# Designing a minibinder for a helix-turn-helix regulator

The target is a helix-turn-helix transcriptional regulator from Paenibacillaceae.

Target sequence: MIGRARYAPETVKDWTLKLLLDLKLKLHSLHSIRPSYSAESLHKELVDIYSLSELGAWLKGHLERIAALTEAGSGASRRTEVAEACRYVSLRLHTRISLDEAAGHLHLNPSYFSRLFKKETGMTFIEYITRMKMERAKELLDGTRHSVGEIGEMLGYDNQSYFIKTFKGYTGATPMEYRR

Starting binder sequence: SPVDEEDLDFYIELMAEFSNDLKELDKLEEAAEALGSDSLKTQVENLMDAILAAIDALDGILNGGDEESYPKLEEAAEEIEEASEEVEEAAAAL

A model of the two together, with the target as the first chain:
Amino acid sequence: MIGRARYAPETVKDWTLKLLLDLKLKLHSLHSIRPSYSAESLHKELVDIYSLSELGAWLKGHLERIAALTEAGSGASRRTEVAEACRYVSLRLHTRISLDEAAGHLHLNPSYFSRLFKKETGMTFIEYITRMKMERAKELLDGTRHSVGEIGEMLGYDNQSYFIKTFKGYTGATPMEYRR
Amino acid sequence: SPVDEEDLDFYIELMAEFSNDLKELDKLEEAAEALGSDSLKTQVENLMDAILAAIDALDGILNGGDEESYPKLEEAAEEIEEASEEVEEAAAAL
């Protein structure tokens, strides 16, 4: 059984408790911003905020894999639904794309769609939309004279600060820095 | 309605952290399957669903915030707490 991962129950228990502690701390932090969310114990820890990953190649590989599976045509309707979701996104980058609207287009329950998309692609639907819009933003910055604000609006961002921060998180540079 | 600049950074980071938690939960689900624990696997899936709901609500807040996004985030946070308790119980039973 070479290469097979083995999980000791005690290791899984310890890992589970660490993960749940981290989640509890995040919820506690959320409550400190908006007290109406839930009142619990007041302990708060600093959390390292560097958790972003910048990998455009990963997205390309997933799209190619999805396309290959759909072309193989072996009757996996879940892969067809994911391929249609990706197409839906690619045709609507100029809008705010909501999970509910995309699921409705596919005639799927939103919770089911969200889980299906994550399972088949390895990323959340929101992360996928963001990556597609950020790649389009790079093209608009390179190929047009539109202002940063105009590009954000063209990609369905109502909040320019959110667009700028998202672009910086994705590329490592603000839109203005990128355009230089 | 516009989000305060200070809260914007917090919500962006929280959404990124929840996305990372989903990656860790994928690994935990694999471990649960390898150990043959249908209970742990089911509860991990429920926790992931709650976190996905939180991510959707955070996106709603960040993209110009419809009035429903804040109550959705509150509900998702409660679901995360509840599902976390069930995951803890299932893991303890290993």

Every structure and every change in binding described here is a computed prediction, not a measurement.

## Round 1

Are p.Asp9Trp and p.Phe18Leu, both in binder helix 1, predicted to give the target a stronger partner than the starting sequence?

Result: No, a weaker one is predicted. Binder Asp9 originally forms a salt bridge with target Lys165, while binder Phe18 rests against target Leu23 and Lys26. The variant cannot be placed reliably, so its contacts are unknown, but tryptophan has no charge to offer the lysine. The starting sequence remains the parent sequence, the best so far and the basis for the next mutations.

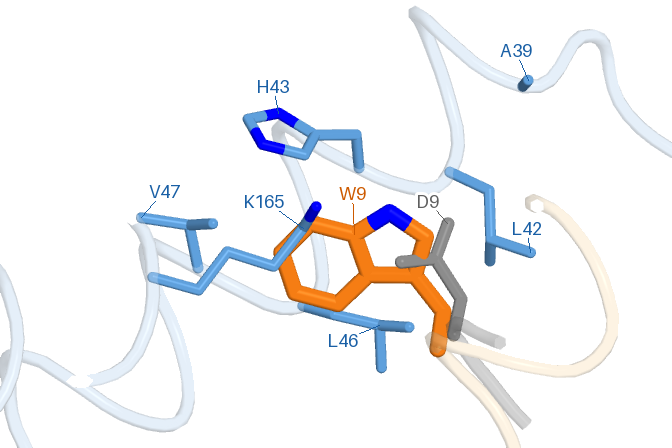
p.Asp9Trp, with the old side chain in gray, the new in orange, and target residues including Leu42, His43 and Lys165 in blue. The close-ups each come from a single predicted structure, whose polar contacts are dashed; the text follows the consensus of the predictions, so the two can differ.

## Round 2

Do p.Leu52Phe and p.Asn63Met, in helix 2, disrupt the binder's modelled association with the target?

Result: No, predicted association is promoted, and both mutations are kept. Binder residue 52 trades target Thr124 for Ser114, Arg115 and Lys118, where the long basic side chains may suit an aromatic ring. Binder Met63 retains asparagine's contacts with target Arg96 and Tyr162, adds Gly156 and Tyr157, and forms backbone-to-backbone hydrogen bonds with Asp158 and Asn159. Its flexible, nonpolar side chain plausibly settles against this target loop, though either mutation could supply the gain.

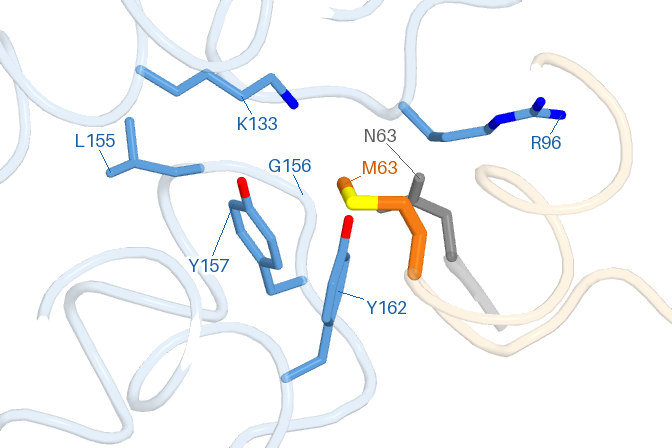
p.Asn63Met, with target Arg96, Gly156, Tyr157 and Tyr162.

## Round 3

With p.Glu13Asp in helix 1 and p.Met63Asn in helix 2, do we expect a stronger binder than the parent sequence, or a weaker one?

Result: A much weaker binder is predicted, so neither is kept. Shortening binder residue 13 removes its contact with target Leu42. Binder Asn63 falls back to target Arg96 and Tyr162, giving up the extra loop contacts and backbone hydrogen bonds. This reversal supports a role for methionine without isolating it.

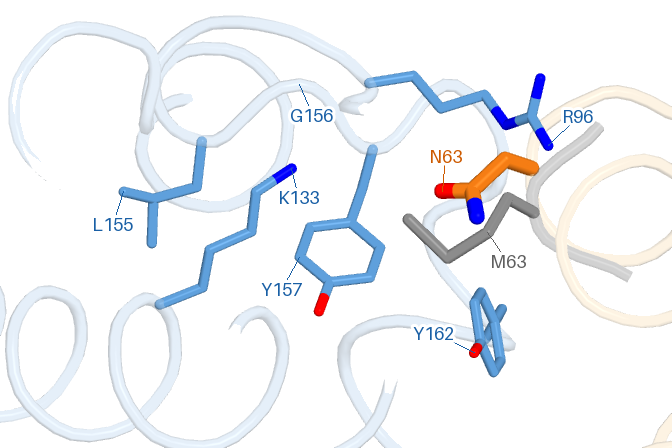
p.Met63Asn, with target Arg96, Gly156, Tyr157 and Tyr162.

## Round 4

Do p.Phe18Val in helix 1 and p.Leu94Met at the binder's C-terminus bring about stronger predicted binding?

Result: Yes, stronger binding is predicted, and both join the parent sequence. Binder residue 18 leaves target Leu23 and Lys26 and only grazes Leu20. Binder residue 94 leaves target Val12 and Lys13 and finds no consistent partner. The salt bridge from binder Asp21 to target Lys26 also disappears. These losses do not explain the improvement.

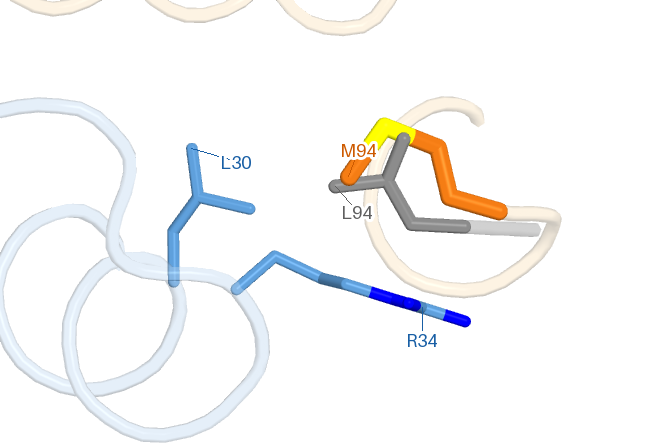
p.Leu94Met, with target Leu30 and Arg34 and the old binder overlaid on the new pose.

## Round 5

Is the version with p.Leu62Ser in helix 2 and p.Tyr70Arg in helix 3 modelled as a better binder than the parent sequence?

Result: No, it is modelled as far poorer and is set aside. Binder Ser62 still meets target Tyr162, but a small polar group probably covers that ring less well than leucine does. Binder residue 70 loses target Tyr7, and the binder shifts position, so the blame may be shared.

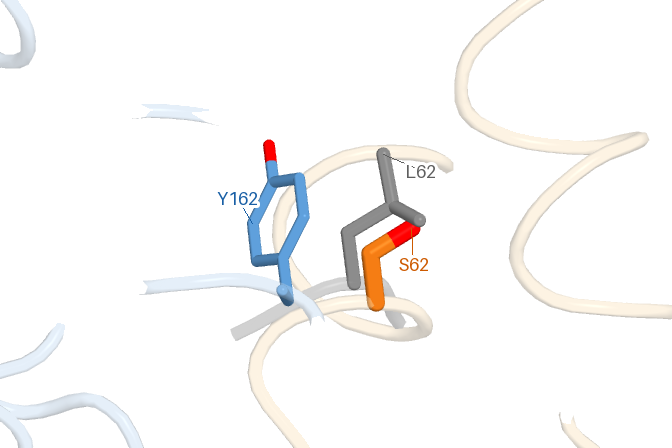
p.Leu62Ser, with target Tyr162 and the old binder overlaid on the new pose.

## Round 6

Do p.Leu8Tyr in helix 1 and p.Glu88Arg in helix 3 leave predicted binding increased, decreased or unchanged?

Result: Predicted binding is greatly decreased, and the parent sequence stands. Binder Leu8 lies against target Ser161, Tyr162 and Lys165; tyrosine keeps Ser161 and hydrogen-bonds to Asn159 but abandons the other two. The charge reversal at binder position 88 exchanges a salt bridge with target Lys26 for contacts with Leu17 and Leu20. The binder moves, and its Glu5 loses a salt bridge with target Lys165. A new hydrogen bond seems poor compensation.

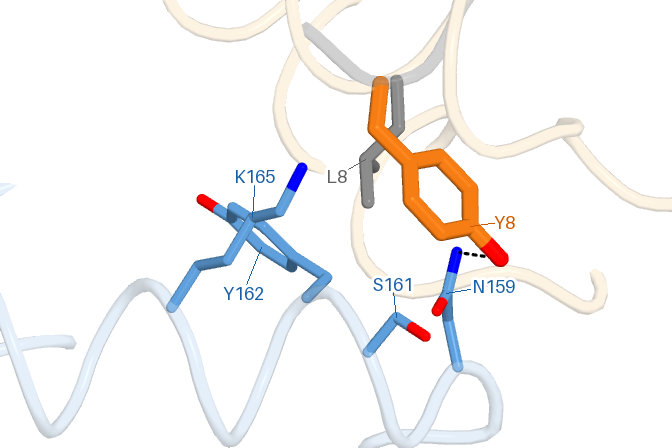
p.Leu8Tyr, with target Asn159, Ser161, Tyr162 and Lys165 and the old binder overlaid on the new pose.

## Round 7

Would p.Asp59Phe and p.Leu62Trp, in helix 2, give the target a stronger predicted partner?

Result: No, a far weaker one is predicted, and both are dropped. Binder Asp59 forms a salt bridge with target Arg96 and touches Ile126, while binder Leu62 meets target Tyr162. No trustworthy arrangement emerges for the variant. Lost charge and crowding by the large rings are both possible causes.

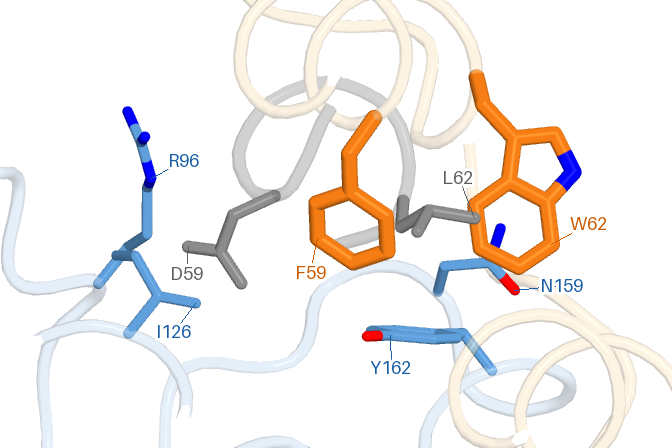
p.Asp59Phe and p.Leu62Trp overlaid on the earlier pose, with target Arg96, Ile126, Asn159 and Tyr162.

## Round 8

Is computed association disrupted by p.Ile12Leu in helix 1 and p.Ala77Asp in helix 3?

Result: No, computed association is promoted, and both are carried forward. Binder Ile12 touches target Tyr162 and Lys165, whereas leucine keeps only Tyr162. Binder residue 77 loses its contact with target Trp15, and the binder repositions. Leucine's different branching may suit the tyrosine ring, but the contacts alone do not account for the gain.

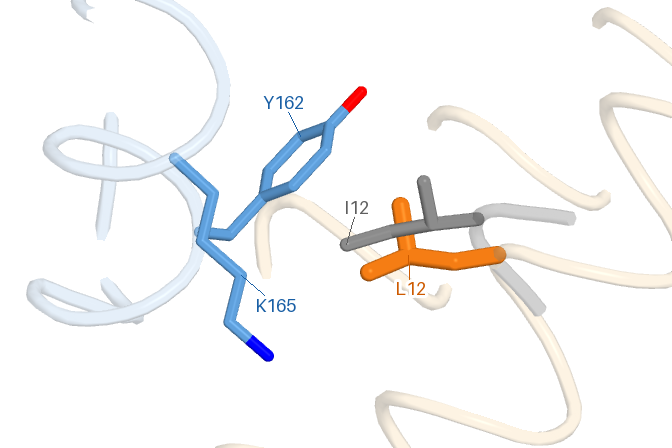
p.Ile12Leu, with target Tyr162 and Lys165.

## Round 9

Which better describes the variant with p.Leu8Gln in helix 1 and p.Lys72Asn in helix 3: a stronger predicted binder, or a weaker one?

Result: A much weaker predicted binder, which is discarded. Binder Gln8 keeps leucine's neighbours, target Ser161, Tyr162 and Lys165, and adds hydrogen bonds to Ser161 and the Tyr162 backbone. Binder residue 72 loses its salt bridge with target Asp100, and the pose changes. That lost pairing, or the cost of burying a polar amide, may outweigh the new bonds.

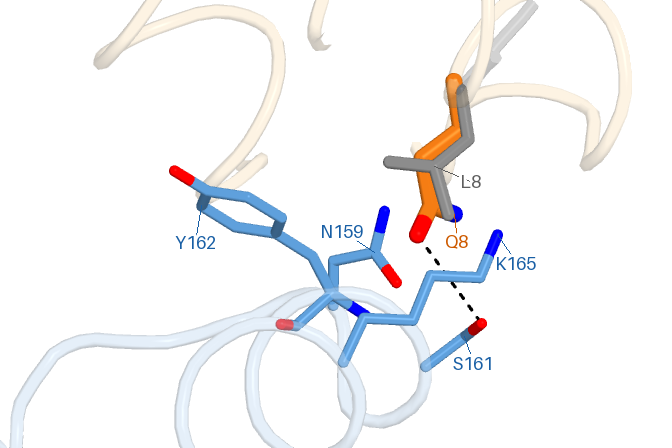
p.Leu8Gln, with target Ser161, Tyr162 and Lys165 and the old binder overlaid on the new pose.

## Round 10

Does stronger modelled binding follow from p.Asp56Asn and p.Asp59Thr in helix 2?

Result: No, modelled binding weakens sharply, so both aspartates stay. In the parent sequence, each forms a salt bridge with target Arg96. Binder Asp56 also makes backbone-mediated hydrogen bonds with target Arg96 and Leu99. The variant has no dependable placement. Since neither replacement is bulky, lost negative charge is a likelier explanation than crowding.

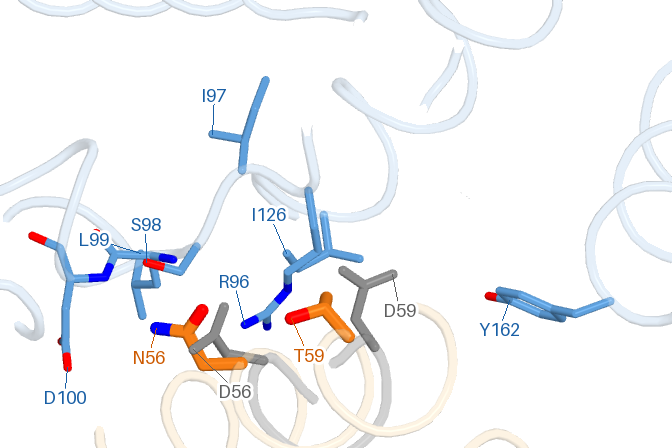
p.Asp56Asn and p.Asp59Thr overlaid on the earlier pose, with target Arg96, Leu99 and Ile126.

## Round 11

Is the version with p.Met63Ala in helix 2 and p.Gly65Glu in the following loop expected to be the better binder?

Result: No, it is expected to be poorer and is not kept. Of methionine's contacts, binder Ala63 retains only target Arg96. Binder Gly65 just brushes target Asp158, while glutamate forms a salt bridge with target Arg96. However, the binder shifts, and its Asp56 loses that same arginine and sits near the like-charged target Asp100. One salt bridge may come at another's expense.

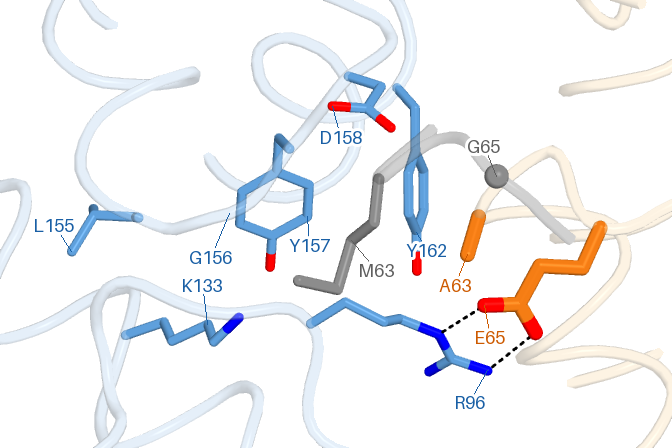
p.Met63Ala and p.Gly65Glu, with target Arg96, Tyr157, Asp158 and Tyr162.

## Round 12

How would you classify predicted binding after p.Ala57Asp in helix 2 and p.Gly64Asn in the following loop: increased, decreased or unchanged?

Result: Predicted binding is decreased, and both are dropped. Binder position 57 has no lasting target contact with either side chain. Binder Asn64 meets target Asp158 more fully than glycine does, but the pose moves and binder Asp66 loses its salt bridge with target Arg96. Glycine may permit a loop shape that supports that bridge.

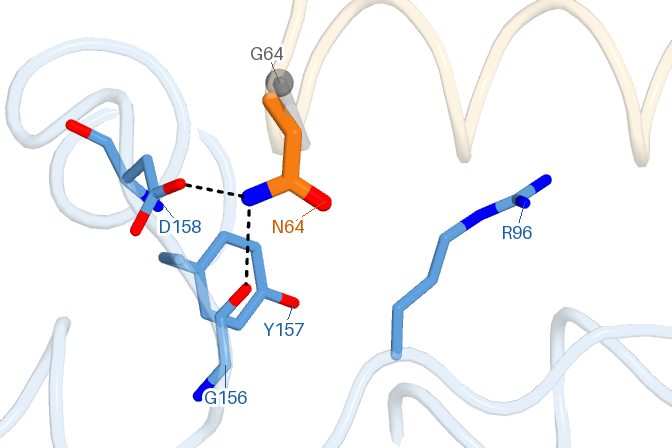
p.Gly64Asn, with target Arg96, Gly156, Tyr157 and Asp158.

## Round 13

Do p.Leu12Trp in helix 1 and p.Asp59Trp in helix 2 give the target a stronger modelled partner?

Result: No, the modelled partner is far weaker, and the parent sequence stands. The mutations replace binder Leu12, which lies against target Tyr162, and binder Asp59, which engages target Arg96 and Ile126. Where the variant sits is uncertain. Tryptophan may be too large at either site, and it cannot preserve the salt bridge.

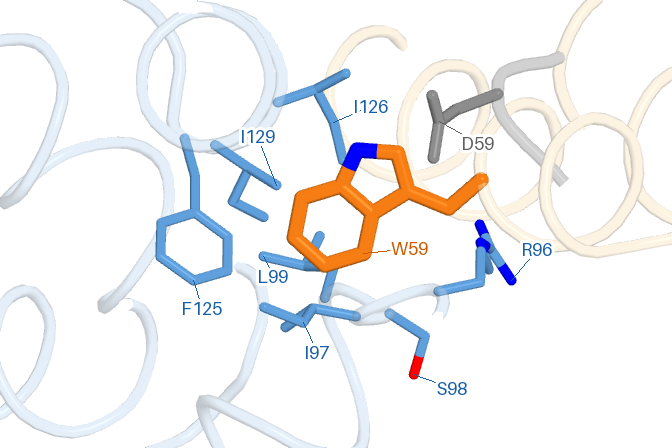
p.Asp59Trp overlaid on the earlier pose, with target Arg96, Leu99, Phe125 and Ile126.

## Round 14

Do p.Asp59Tyr in helix 2 and p.Gly65Arg in the following loop disrupt predicted association?

Result: Yes, predicted association is severely disrupted, and neither is retained. Binder residue 59 loses the charge that pairs with target Arg96, while binder Gly65, which only skims target Asp158, becomes large and positive. Repulsion from target Arg96 is conceivable, but the modelled complex is too uncertain to show new contacts.

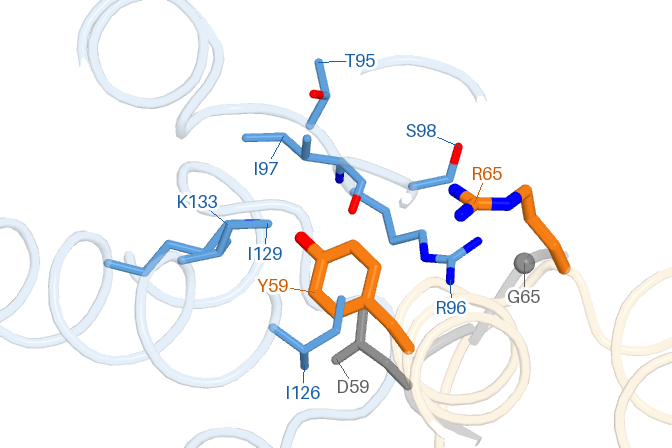
p.Asp59Tyr and p.Gly65Arg overlaid on the earlier pose, with target Arg96, Ile126 and Lys133.

## Round 15

With p.Asp49Ser and p.Met63Arg in helix 2, is the computed binder stronger or weaker than the parent sequence?

Result: It is computed to be much weaker and is set aside. Binder Asp49 touches target Ser111 and forms a salt bridge with Arg115, which serine cannot reproduce. Binder Met63 nestles against target Arg96, Gly156, Tyr157 and Tyr162, where another arginine may be repelled. These remain inferences, because the variant cannot be positioned reliably.

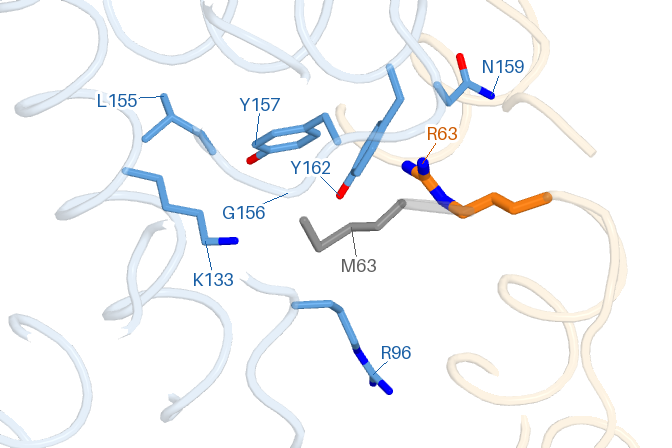
p.Met63Arg overlaid on the earlier pose, with target Arg96, Lys133, Tyr157 and Tyr162.

## Round 16

Do p.Met63Val in helix 2 and p.Gly65Phe in the following loop bring about stronger predicted binding?

Result: No, predicted binding weakens, and neither is kept. Binder Val63 preserves the backbone hydrogen bonds and most of methionine's contacts but misses target Gly156. Binder Phe65 finds no stable partner in place of glycine's faint contact with target Asp158, and the binder shifts. Valine's shorter reach or a stiffer loop could be responsible.

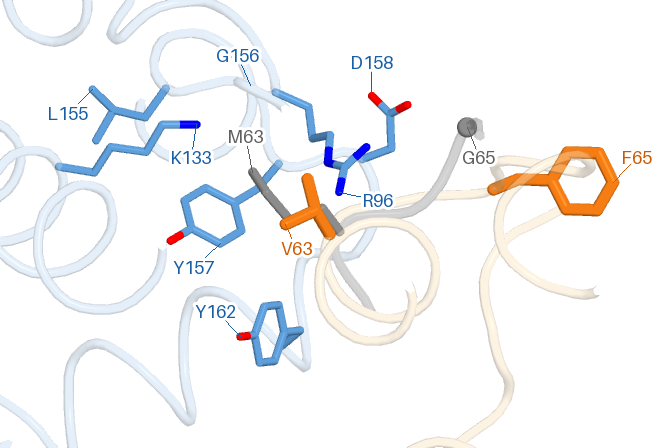
p.Met63Val and p.Gly65Phe, with target Arg96, Gly156, Tyr157, Asp158 and Tyr162.

## What does this target want from a binder?

The best design comes from round 8 and carries p.Ile12Leu, p.Phe18Val, p.Leu52Phe, p.Asn63Met, p.Ala77Asp and p.Leu94Met. It is predicted to bind far better than the starting sequence, with a confidently modelled interface.

Final binder sequence: SPVDEEDLDFYLELMAEVSNDLKELDKLEEAAEALGSDSLKTQVENLMDAIFAAIDALDGILMGGDEESYPKLEEADEEIEEASEEVEEAAAAM

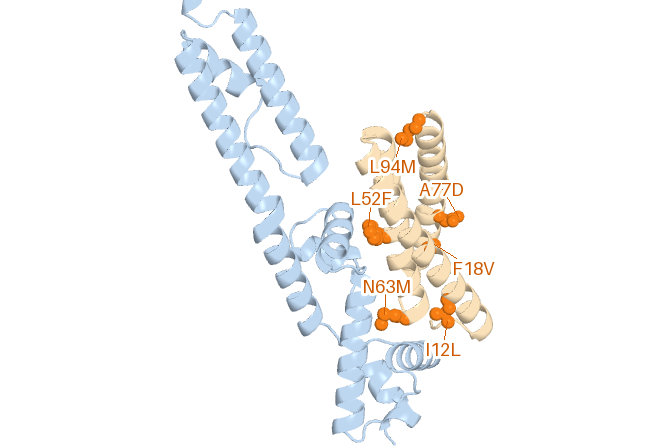
The final complex, with the target in pale blue, the binder in pale orange, and side chains that differ from the start as orange spheres.

The predictions favor acidic side chains on binder helices 1 and 2 facing the target's basic residues. Binder Asp56 and Asp59, joined by Asp66 in the loop, pair with target Arg96. Binder Glu5 and Asp9 pair with target Lys165, binder Asp26 with target Lys118, and binder Asp49 with target Arg115. Binder Lys72 supplies the opposite charge for target Asp100.

They also favor well-fitted nonpolar side chains: leucines at binder positions 8, 12 and 62 around target Tyr162, binder Phe52 against target Ser114, Arg115 and Lys118, and binder Met63 along the target loop from Gly156 to Asn159.

Because mutations come in pairs, individual effects remain inferred. Still, every variant that replaces binder Leu8, Asp59, Leu62, Met63, Gly64 or Gly65 fares worse. The predictions argue against removing the acids around target Arg96, putting polar or bulky aromatic groups in place of the interface leucines, and giving up the loop glycines, even when a new contact appears in return.